An antibody Fv against a Pseudomonas DUF1652 protein

The starting design is an antibody Fv that sits on a mostly helical face of a DUF1652 domain-containing protein from Pseudomonas.

Target: MFLSALELRNIIESSFLPKRCQCTLTPELSMTIKVYSDRETDHLDLIKTGIDAKHLNGCREINELITELREDMQKRADVQPLHPDRKAL

Starting design: VH: QVQLVQSGAEVKKPGSSVKVSCKASGGTSDILAISWVRQAPGQGLEWMGGIFPTVGKANYAQKFQGRVTITADESSAYMELSSLRSEDTAVYYCATFTLTEPPTAFEYWGQGTLVTVSS VL: DIQMTQSPSTLSASVGDRVTITCRASQNIYNYLAWYQQKPGKAPNLLIYKASNLQTGVPSRFSGSGSGTEFTLTISSLQPDDLATYYCQQNYDNYTFGQGTKVEVK

This is the structural model for those sequences.
Amino acid sequence: MFLSALELRNIIESSFLPKRCQCTLTPELSMTIKVYSDRETDHLDLIKTGIDAKHLNGCREINELITELREDMQKRADVQPLHPDRKAL
Amino acid sequence: QVQLVQSGAEVKKPGSSVKVSCKASGGTSDILAISWVRQAPGQGLEWMGGIFPTVGKANYAQKFQGRVTITADESSAYMELSSLRSEDTAVYYCATFTLTEPPTAFEYWGQGTLVTVSS
Amino acid sequence: DIQMTQSPSTLSASVGDRVTITCRASQNIYNYLAWYQQKPGKAPNLLIYKASNLQTGVPSRFSGSGSGTEFTLTISSLQPDDLATYYCQQNYDNYTFGQGTKVEVK
Repeated sequence: MFLSALELRNIIESSFLPKRCQCTLTPELSMTIKVYSDRETDHLDLIKTGIDAKHLNGCREINELITELREDMQKRADVQPLHPDRKAL
Repeated sequence: QVQLVQSGAEVKKPGSSVKVSCKASGGTSDILAISWVRQAPGQGLEWMGGIFPTVGKANYAQKFQGRVTITADESSAYMELSSLRSEDTAVYYCATFTLTEPPTAFEYWGQGTLVTVSS
Repeated sequence: DIQMTQSPSTLSASVGDRVTITCRASQNIYNYLAWYQQKPGKAPNLLIYKASNLQTGVPSRFSGSGSGTEFTLTISSLQPDDLATYYCQQNYDNYTFGQGTKVEVK
């Protein structure tokens, strides 16, 4: 993999600014992405789990992922916003 | 909406180095990567390399590995080509790969920078 | 590197003609192929992305087709504004351009 886990997380998290985004990666390269509302702390605009990061090797793959996530966020905003059930920690 | 403005033309001697800058403005938060493409007079387009500015990670075409260095700061990318030869005379373009639905191609290009290498 | 071969190198056509430019990849690139137009002294302009998708603002007389290793750019009715050099580019594994096709008036 050309990008380290840290580099990949930083790229993905930055692509959602000014919204806060938390990207986590397991040793098996399974990725979870949370995007928080910029209107209210602790509200999620998106949560996506089980993303296979093994093939996120460049601009093409990263762009396709981010575009899909942005579309998913728009669909959720049109139906209902996500609301986390409990805080981290 | 992204605008890319490059530094001015350069005249260089063989064996020297050149550093071309590319300043991004406008919707820069959507820029995923900035690439450098060159075009010798009367010739085609040649990708040299690119950078993820967020993390400073650069990737280079095999042909240029070892001679080209691509860096970035918050608003600009830079391409440095060392050990210049006459065949490096070309127009050098910067171009963006942005987070948009989805061209997965170079949407925005700088105006080009002519680098002339001659004795 | 993935090699991209365009044909023809130069094409002479009259206004109103249907123009076809082909591009071949040295390996399967699926649909990860873009087409650019370049006029003298100008930066390239994106025409087509992902083999067949028209970039915003590009006239509908431009179309792209193909997948795998064989790709075609078509101009259904050549206009004077279309006289330019055209490049294909793969973006499956880094980026490689074809050598270009210059379209001229007969």

Residues are numbered sequentially along each chain. Heavy-chain Leu32, Phe52 and Phe97 gather around target Cys59, while heavy-chain Lys57 forms a salt bridge with target Glu7. The light chain meets target Arg60 and Glu64. All structures and binding changes here are computed, not measured. Each candidate is compared with the parent, the best design so far.

The first candidate has glutamate in place of heavy-chain Asp30, which pairs with target Arg70, and methionine in place of light-chain Tyr95, which grazes target Cys59. Its predicted binding is probably indistinguishable from the parent's, so the parent stays. Glu30 keeps the charge and the salt bridge, while Met95 makes no lasting contact. Little seems to be gained or lost.

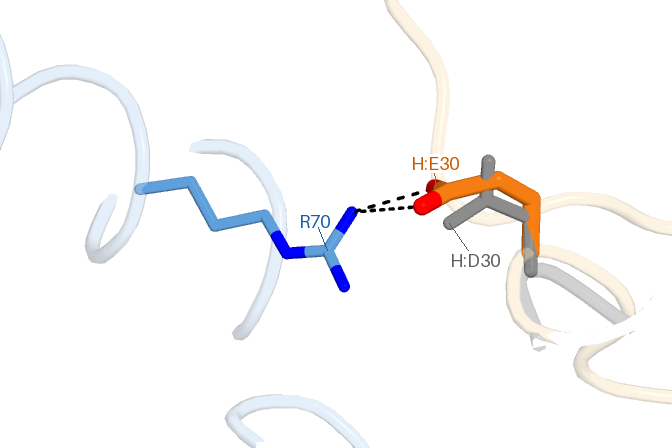
Glutamate in place of heavy-chain Asp30 near target Arg70, with old side chains gray, new ones orange and target residues blue. Only one of the repeated predictions is pictured each time, with dashes for its possible hydrogen bonds; the text follows the consensus of the predictions, so the two can differ.

Next come isoleucine in place of heavy-chain Leu32, which rests on target Cys59, Ile62 and Asn63, and proline in place of heavy-chain Phe97, which shares target Cys59 and Asn63. The pair seems to diminish predicted affinity sharply. No reliable pose emerges. Reshaping two neighbors in one patch may spoil its fit.

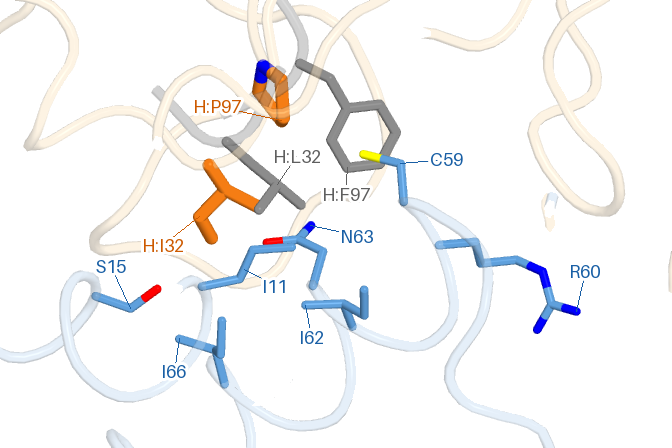
Isoleucine in place of heavy-chain Leu32 and proline in place of heavy-chain Phe97, near target Cys59, Ile62 and Asn63.

The third candidate puts phenylalanine in place of heavy-chain Val55, which lies against target Glu7 and Ile11, and proline in place of heavy-chain Thr98, which brushes target Asn63. With these mutations, modelled affinity falls steeply. The placement is uncertain, so contacts cannot say why. The ring may crowd the target, or proline may distort the loop.

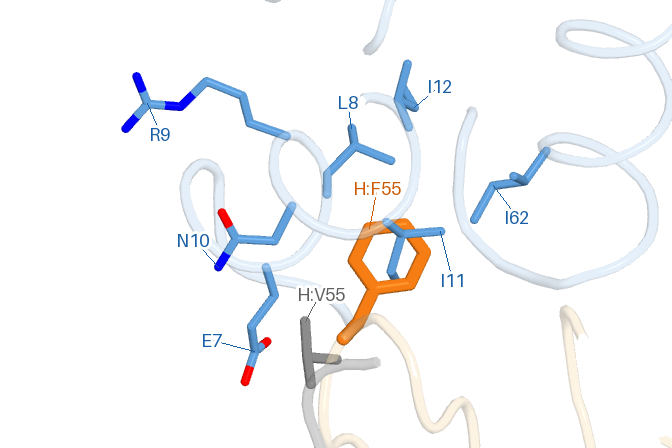
Phenylalanine in place of heavy-chain Val55, overlaid on the parent's pose near target Glu7 and Ile11.

Now consider asparagine in place of heavy-chain Leu32, over target Cys59, Ile62 and Asn63, with tryptophan in place of light-chain Tyr32, which leans on target Arg60 and Glu64 and hydrogen-bonds to the latter. The takeaway is that predicted binding deteriorates badly. There is no dependable pose. Asparagine brings polarity to a largely nonpolar patch and tryptophan lacks tyrosine's hydroxyl, so either could be responsible.

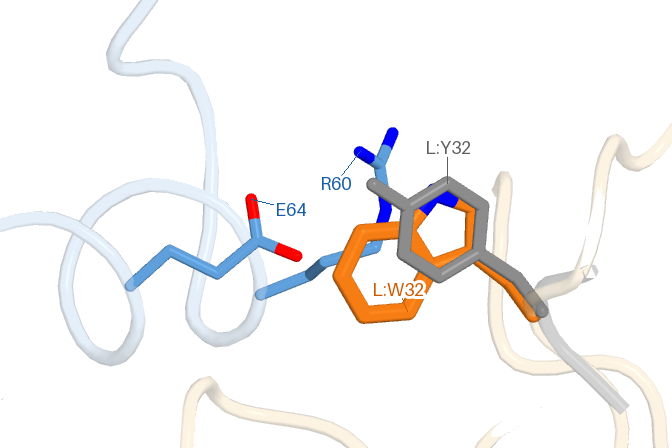
Tryptophan in place of light-chain Tyr32, overlaid on the parent's pose near target Arg60 and Glu64.

Another candidate has asparagine in place of heavy-chain Val55, beside target Glu7 and Ile11, and aspartate in place of light-chain Tyr32, beside target Arg60 and Glu64. The complex is expected to form far less readily, and its geometry is unresolved. Both mutations give up nonpolar surface, and aspartate may also repel target Glu64.

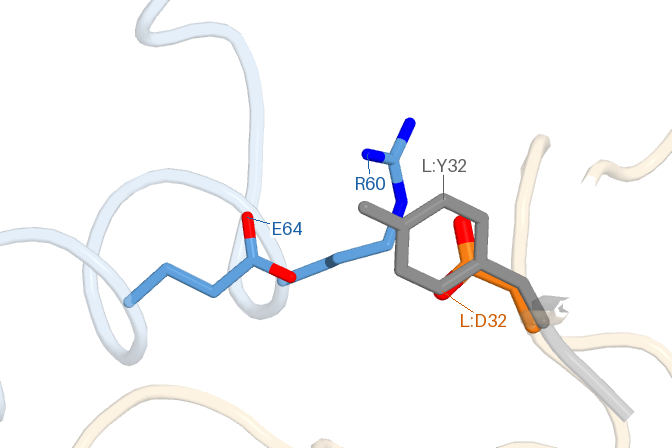
Aspartate in place of light-chain Tyr32, overlaid on the parent's pose near target Arg60 and Glu64.

The sixth candidate puts threonine in place of heavy-chain Asp30, the partner of target Arg70, and phenylalanine in place of heavy-chain Leu99, which touches target Ser15, Asn63, Ile66 and Arg70 and hydrogen-bonds to that arginine through its backbone. The prediction flags it as probably tighter, and it becomes the parent. Thr30 makes no stable contact. Phe99 covers target Ser15, Ile66 and Arg70, and its backbone bond now goes to target Thr67. Heavy-chain Glu101 also ceases to sit near the like charge of target Glu71. Better packing and less repulsion may outweigh the lost salt bridge.

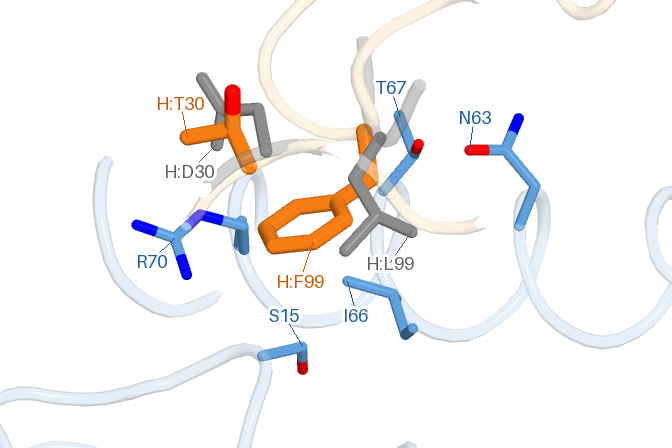
Phenylalanine in place of heavy-chain Leu99 and threonine in place of heavy-chain Asp30, near target Ser15, Ile66, Thr67 and Arg70.

Next are isoleucine in place of heavy-chain Ala33, which just reaches target Cys59, and glutamate in place of light-chain Tyr92, which holds target Arg60 through packing and a backbone hydrogen bond. They seem to diminish predicted affinity greatly. Yet Ile33 packs against target Cys59, and Glu92 forms a salt bridge with target Arg60. Perhaps an exposed charge pair cannot replace tyrosine's contacts, though isoleucine could also be at fault.

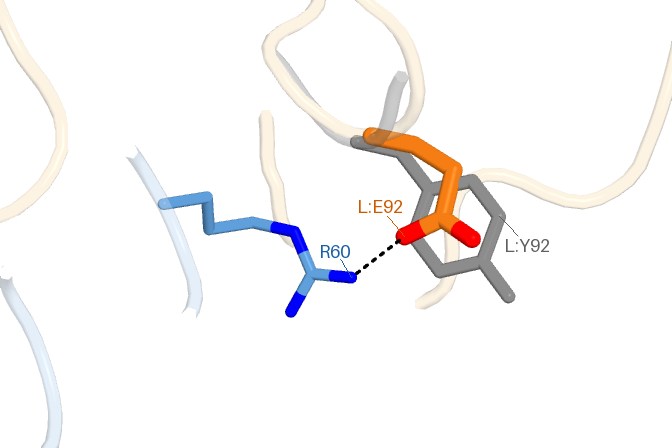
Glutamate in place of light-chain Tyr92, near target Arg60.

The eighth candidate has valine in place of heavy-chain Thr54, which in this parent rests on target Ser14, and lysine in place of heavy-chain Pro102, which has no consistent contact. Here modelled affinity climbs, and both mutations are carried forward. Val54 touches target Asn10 as well as Ser14, and Lys102 pairs with target Glu71. Extra packing and complementary charge could each contribute, although light-chain Tyr32 loses a hydrogen bond it had made to target Arg60.

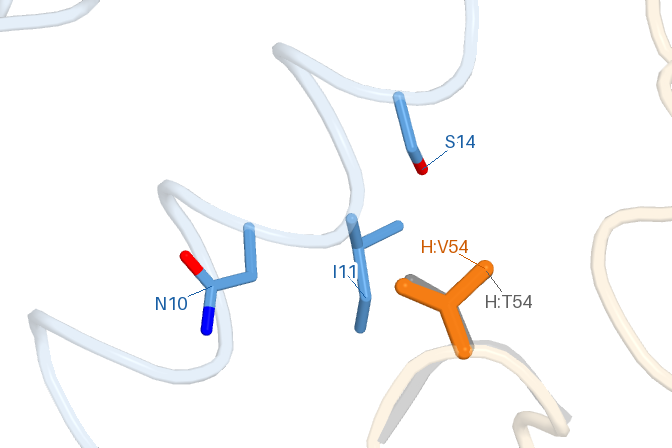
Valine in place of heavy-chain Thr54, near target Asn10, Ile11 and Ser14.

Then comes leucine in place of heavy-chain Phe52, which spans target Leu3, Ile11, Cys59 and Ile62, with tyrosine in place of heavy-chain Phe97, on target Cys59 and Asn63. The upshot is that computed binding deteriorates severely, with no trustworthy pose. Leucine may underfill the hydrophobic patch, or the added hydroxyl may lack room.

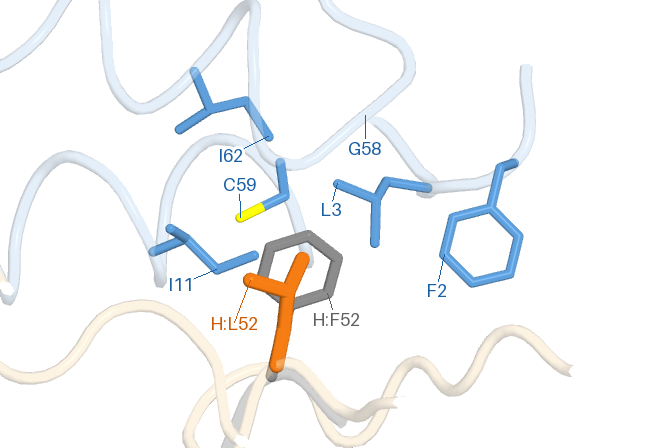
Leucine in place of heavy-chain Phe52, overlaid on the parent's pose near target Leu3, Ile11, Cys59 and Ile62.

The tenth candidate puts lysine in place of heavy-chain Phe52, on that same patch, and phenylalanine in place of heavy-chain Val54, on target Asn10 and Ser14. The complex is predicted to form much less readily, and the Fv finds no convincing position. Burying a charge among nonpolar residues is a plausible cost, as is the extra bulk at 54.

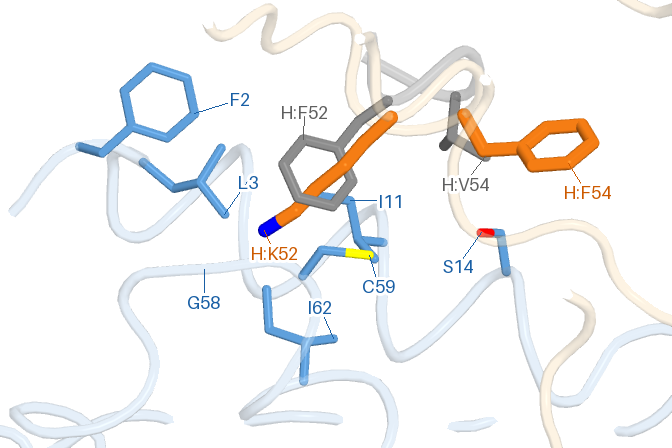
Lysine in place of heavy-chain Phe52 and phenylalanine in place of heavy-chain Val54, overlaid on the parent's pose near target Leu3, Ile11, Ser14 and Ile62.

Another candidate has arginine in place of both light-chain Tyr32, which contacts target Arg60 and Glu64, and light-chain Tyr92, which holds target Arg60. The prediction flags it as probably looser than the parent. Arg32 gains a salt bridge to target Glu64 but lies against the positive target Arg60, while Arg92 only skims target Arg60 and Glu61. Repulsion and lost aromatic packing likely outweigh small contact gains by the heavy chain.

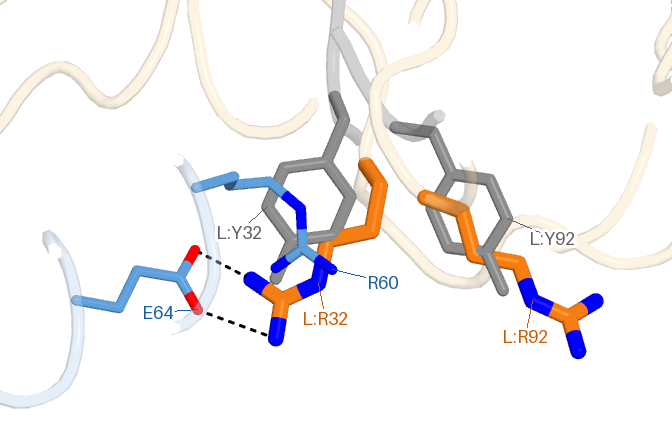
Arginine in place of light-chain Tyr32 and Tyr92, near target Arg60 and Glu64.

Now take phenylalanine in place of heavy-chain Leu32, over target Cys59, Ile62 and Asn63, and tryptophan in place of light-chain Tyr95, at the fringe of target Cys59. These seem to diminish modelled affinity considerably. Phe32 adds target Ile11 to leucine's contacts, and Trp95 settles on target Cys59. However, heavy-chain Phe52 loses target Ile62 and heavy-chain Val54 loses target Asn10, suggesting that the larger rings displace useful neighbors.

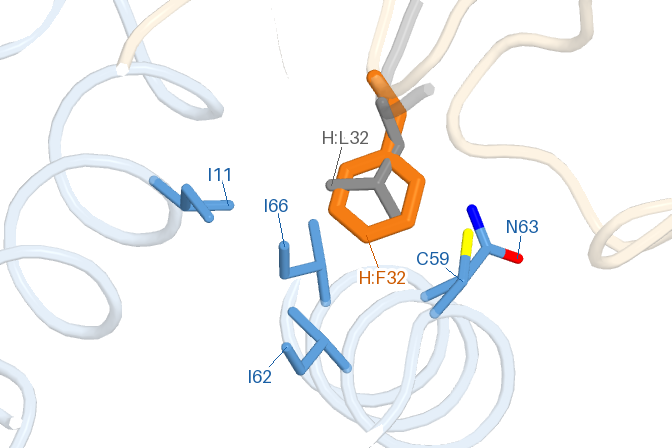
Phenylalanine in place of heavy-chain Leu32, near target Ile11, Cys59, Ile62 and Asn63.

The next candidate puts valine in place of heavy-chain Leu32, on the same target residues, and histidine in place of heavy-chain Thr104, which lightly touches target Arg60 and Asn63. Expected affinity drops a long way, and no firm pose results. Every replacement of this leucine has accompanied a large predicted loss, hinting that its exact shape matters, but each came with another mutation.

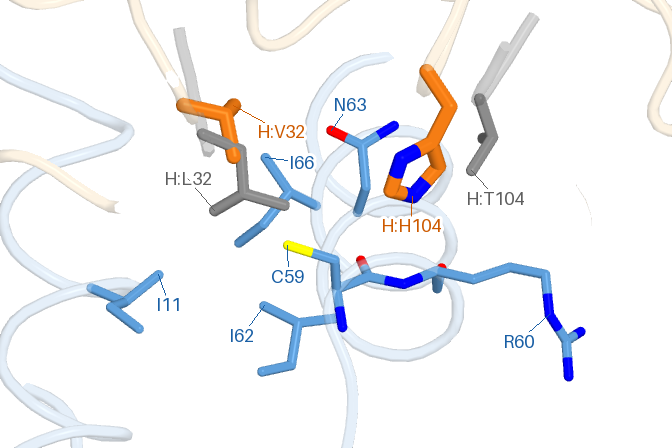
Valine in place of heavy-chain Leu32 and histidine in place of heavy-chain Thr104, near target Cys59, Arg60, Ile62 and Asn63.

The fourteenth candidate has phenylalanine in place of heavy-chain Ala33, at the edge of target Cys59, and lysine in place of heavy-chain Glu101, which lacks a regular partner. The takeaway is that predicted binding improves, making this the parent. Phe33 packs against target Cys59, and Lys101 takes over the salt bridge to target Glu71 from heavy-chain Lys102. Heavy-chain Thr30 gains a hydrogen bond to the backbone of target Ser14, heavy-chain Thr100 bonds through its backbone to target Thr67, and heavy-chain Phe99 reaches target Asn63. The loops may seat better overall, though neither mutation can be credited alone.

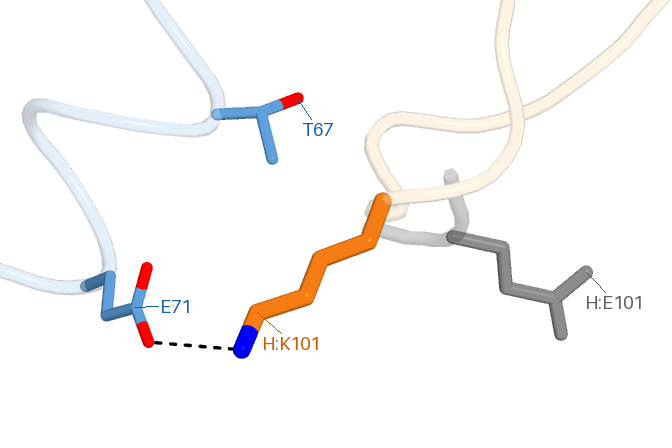
Lysine in place of heavy-chain Glu101 near target Thr67 and Glu71, with the earlier binder overlaid on the candidate's pose.

Then come glycine in place of heavy-chain Ser29, which grazes target Arg70, and methionine in place of heavy-chain Phe52, which covers target Leu3, Ile11, Gly58, Cys59 and Ile62. The complex is predicted to form far less readily. Gly29 has no lasting contact. Met52 picks up target Met1 but leaves target Ile11 and Ile62, and heavy-chain Lys57 slips off target Phe2 and Leu3. As with leucine and lysine, losing the broad ring is a likely cause.

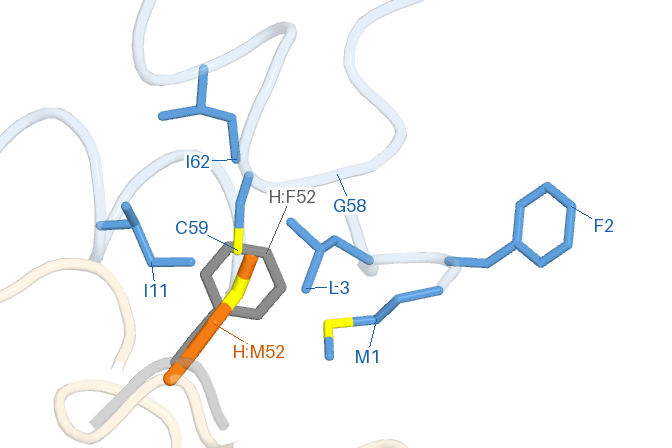
Methionine in place of heavy-chain Phe52, near target Met1, Leu3, Ile11, Cys59 and Ile62.

The best design overall is the fourteenth candidate, with heavy-chain Thr30, Phe33, Val54, Phe99, Lys101 and Lys102 and an unchanged light chain. It is predicted to bind far better than the start, with a confidently modelled interface.

Final design: VH: QVQLVQSGAEVKKPGSSVKVSCKASGGTSTILFISWVRQAPGQGLEWMGGIFPVVGKANYAQKFQGRVTITADESSAYMELSSLRSEDTAVYYCATFTFTKKPTAFEYWGQGTLVTVSS VL: DIQMTQSPSTLSASVGDRVTITCRASQNIYNYLAWYQQKPGKAPNLLIYKASNLQTGVPSRFSGSGSGTEFTLTISSLQPDDLATYYCQQNYDNYTFGQGTKVEVK

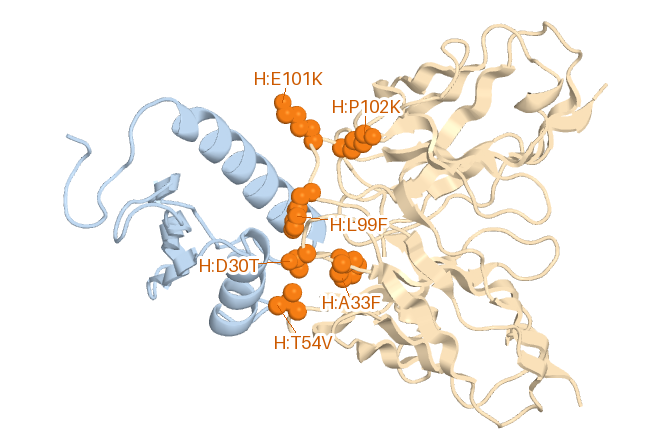
The final complex, with the target pale blue, the binder pale orange and side chains that differ from the start as orange spheres.

For this target, the predictions favor a closely fitted hydrophobic center. Heavy-chain Phe52 spans target Leu3, Ile11 and Ile62, while heavy-chain Leu32, Phe33 and Phe97 surround target Cys59. Beside them, they favor compact valines at heavy-chain 54 and 55, phenylalanine at heavy-chain 99 over target Ile66 and Arg70, and tyrosines at light-chain 32 and 92 against target Arg60. Charge appears most useful at the edges, where heavy-chain Lys57 and Lys101 meet target Glu7 and Glu71.

The predictions disfavor resizing heavy-chain Leu32, removing the ring at heavy-chain 52, putting proline at heavy-chain 97 or 98, and trading light-chain Tyr32 or Tyr92 for charged residues, even when a salt bridge results. Because the mutations came in pairs, each of these preferences remains an inference.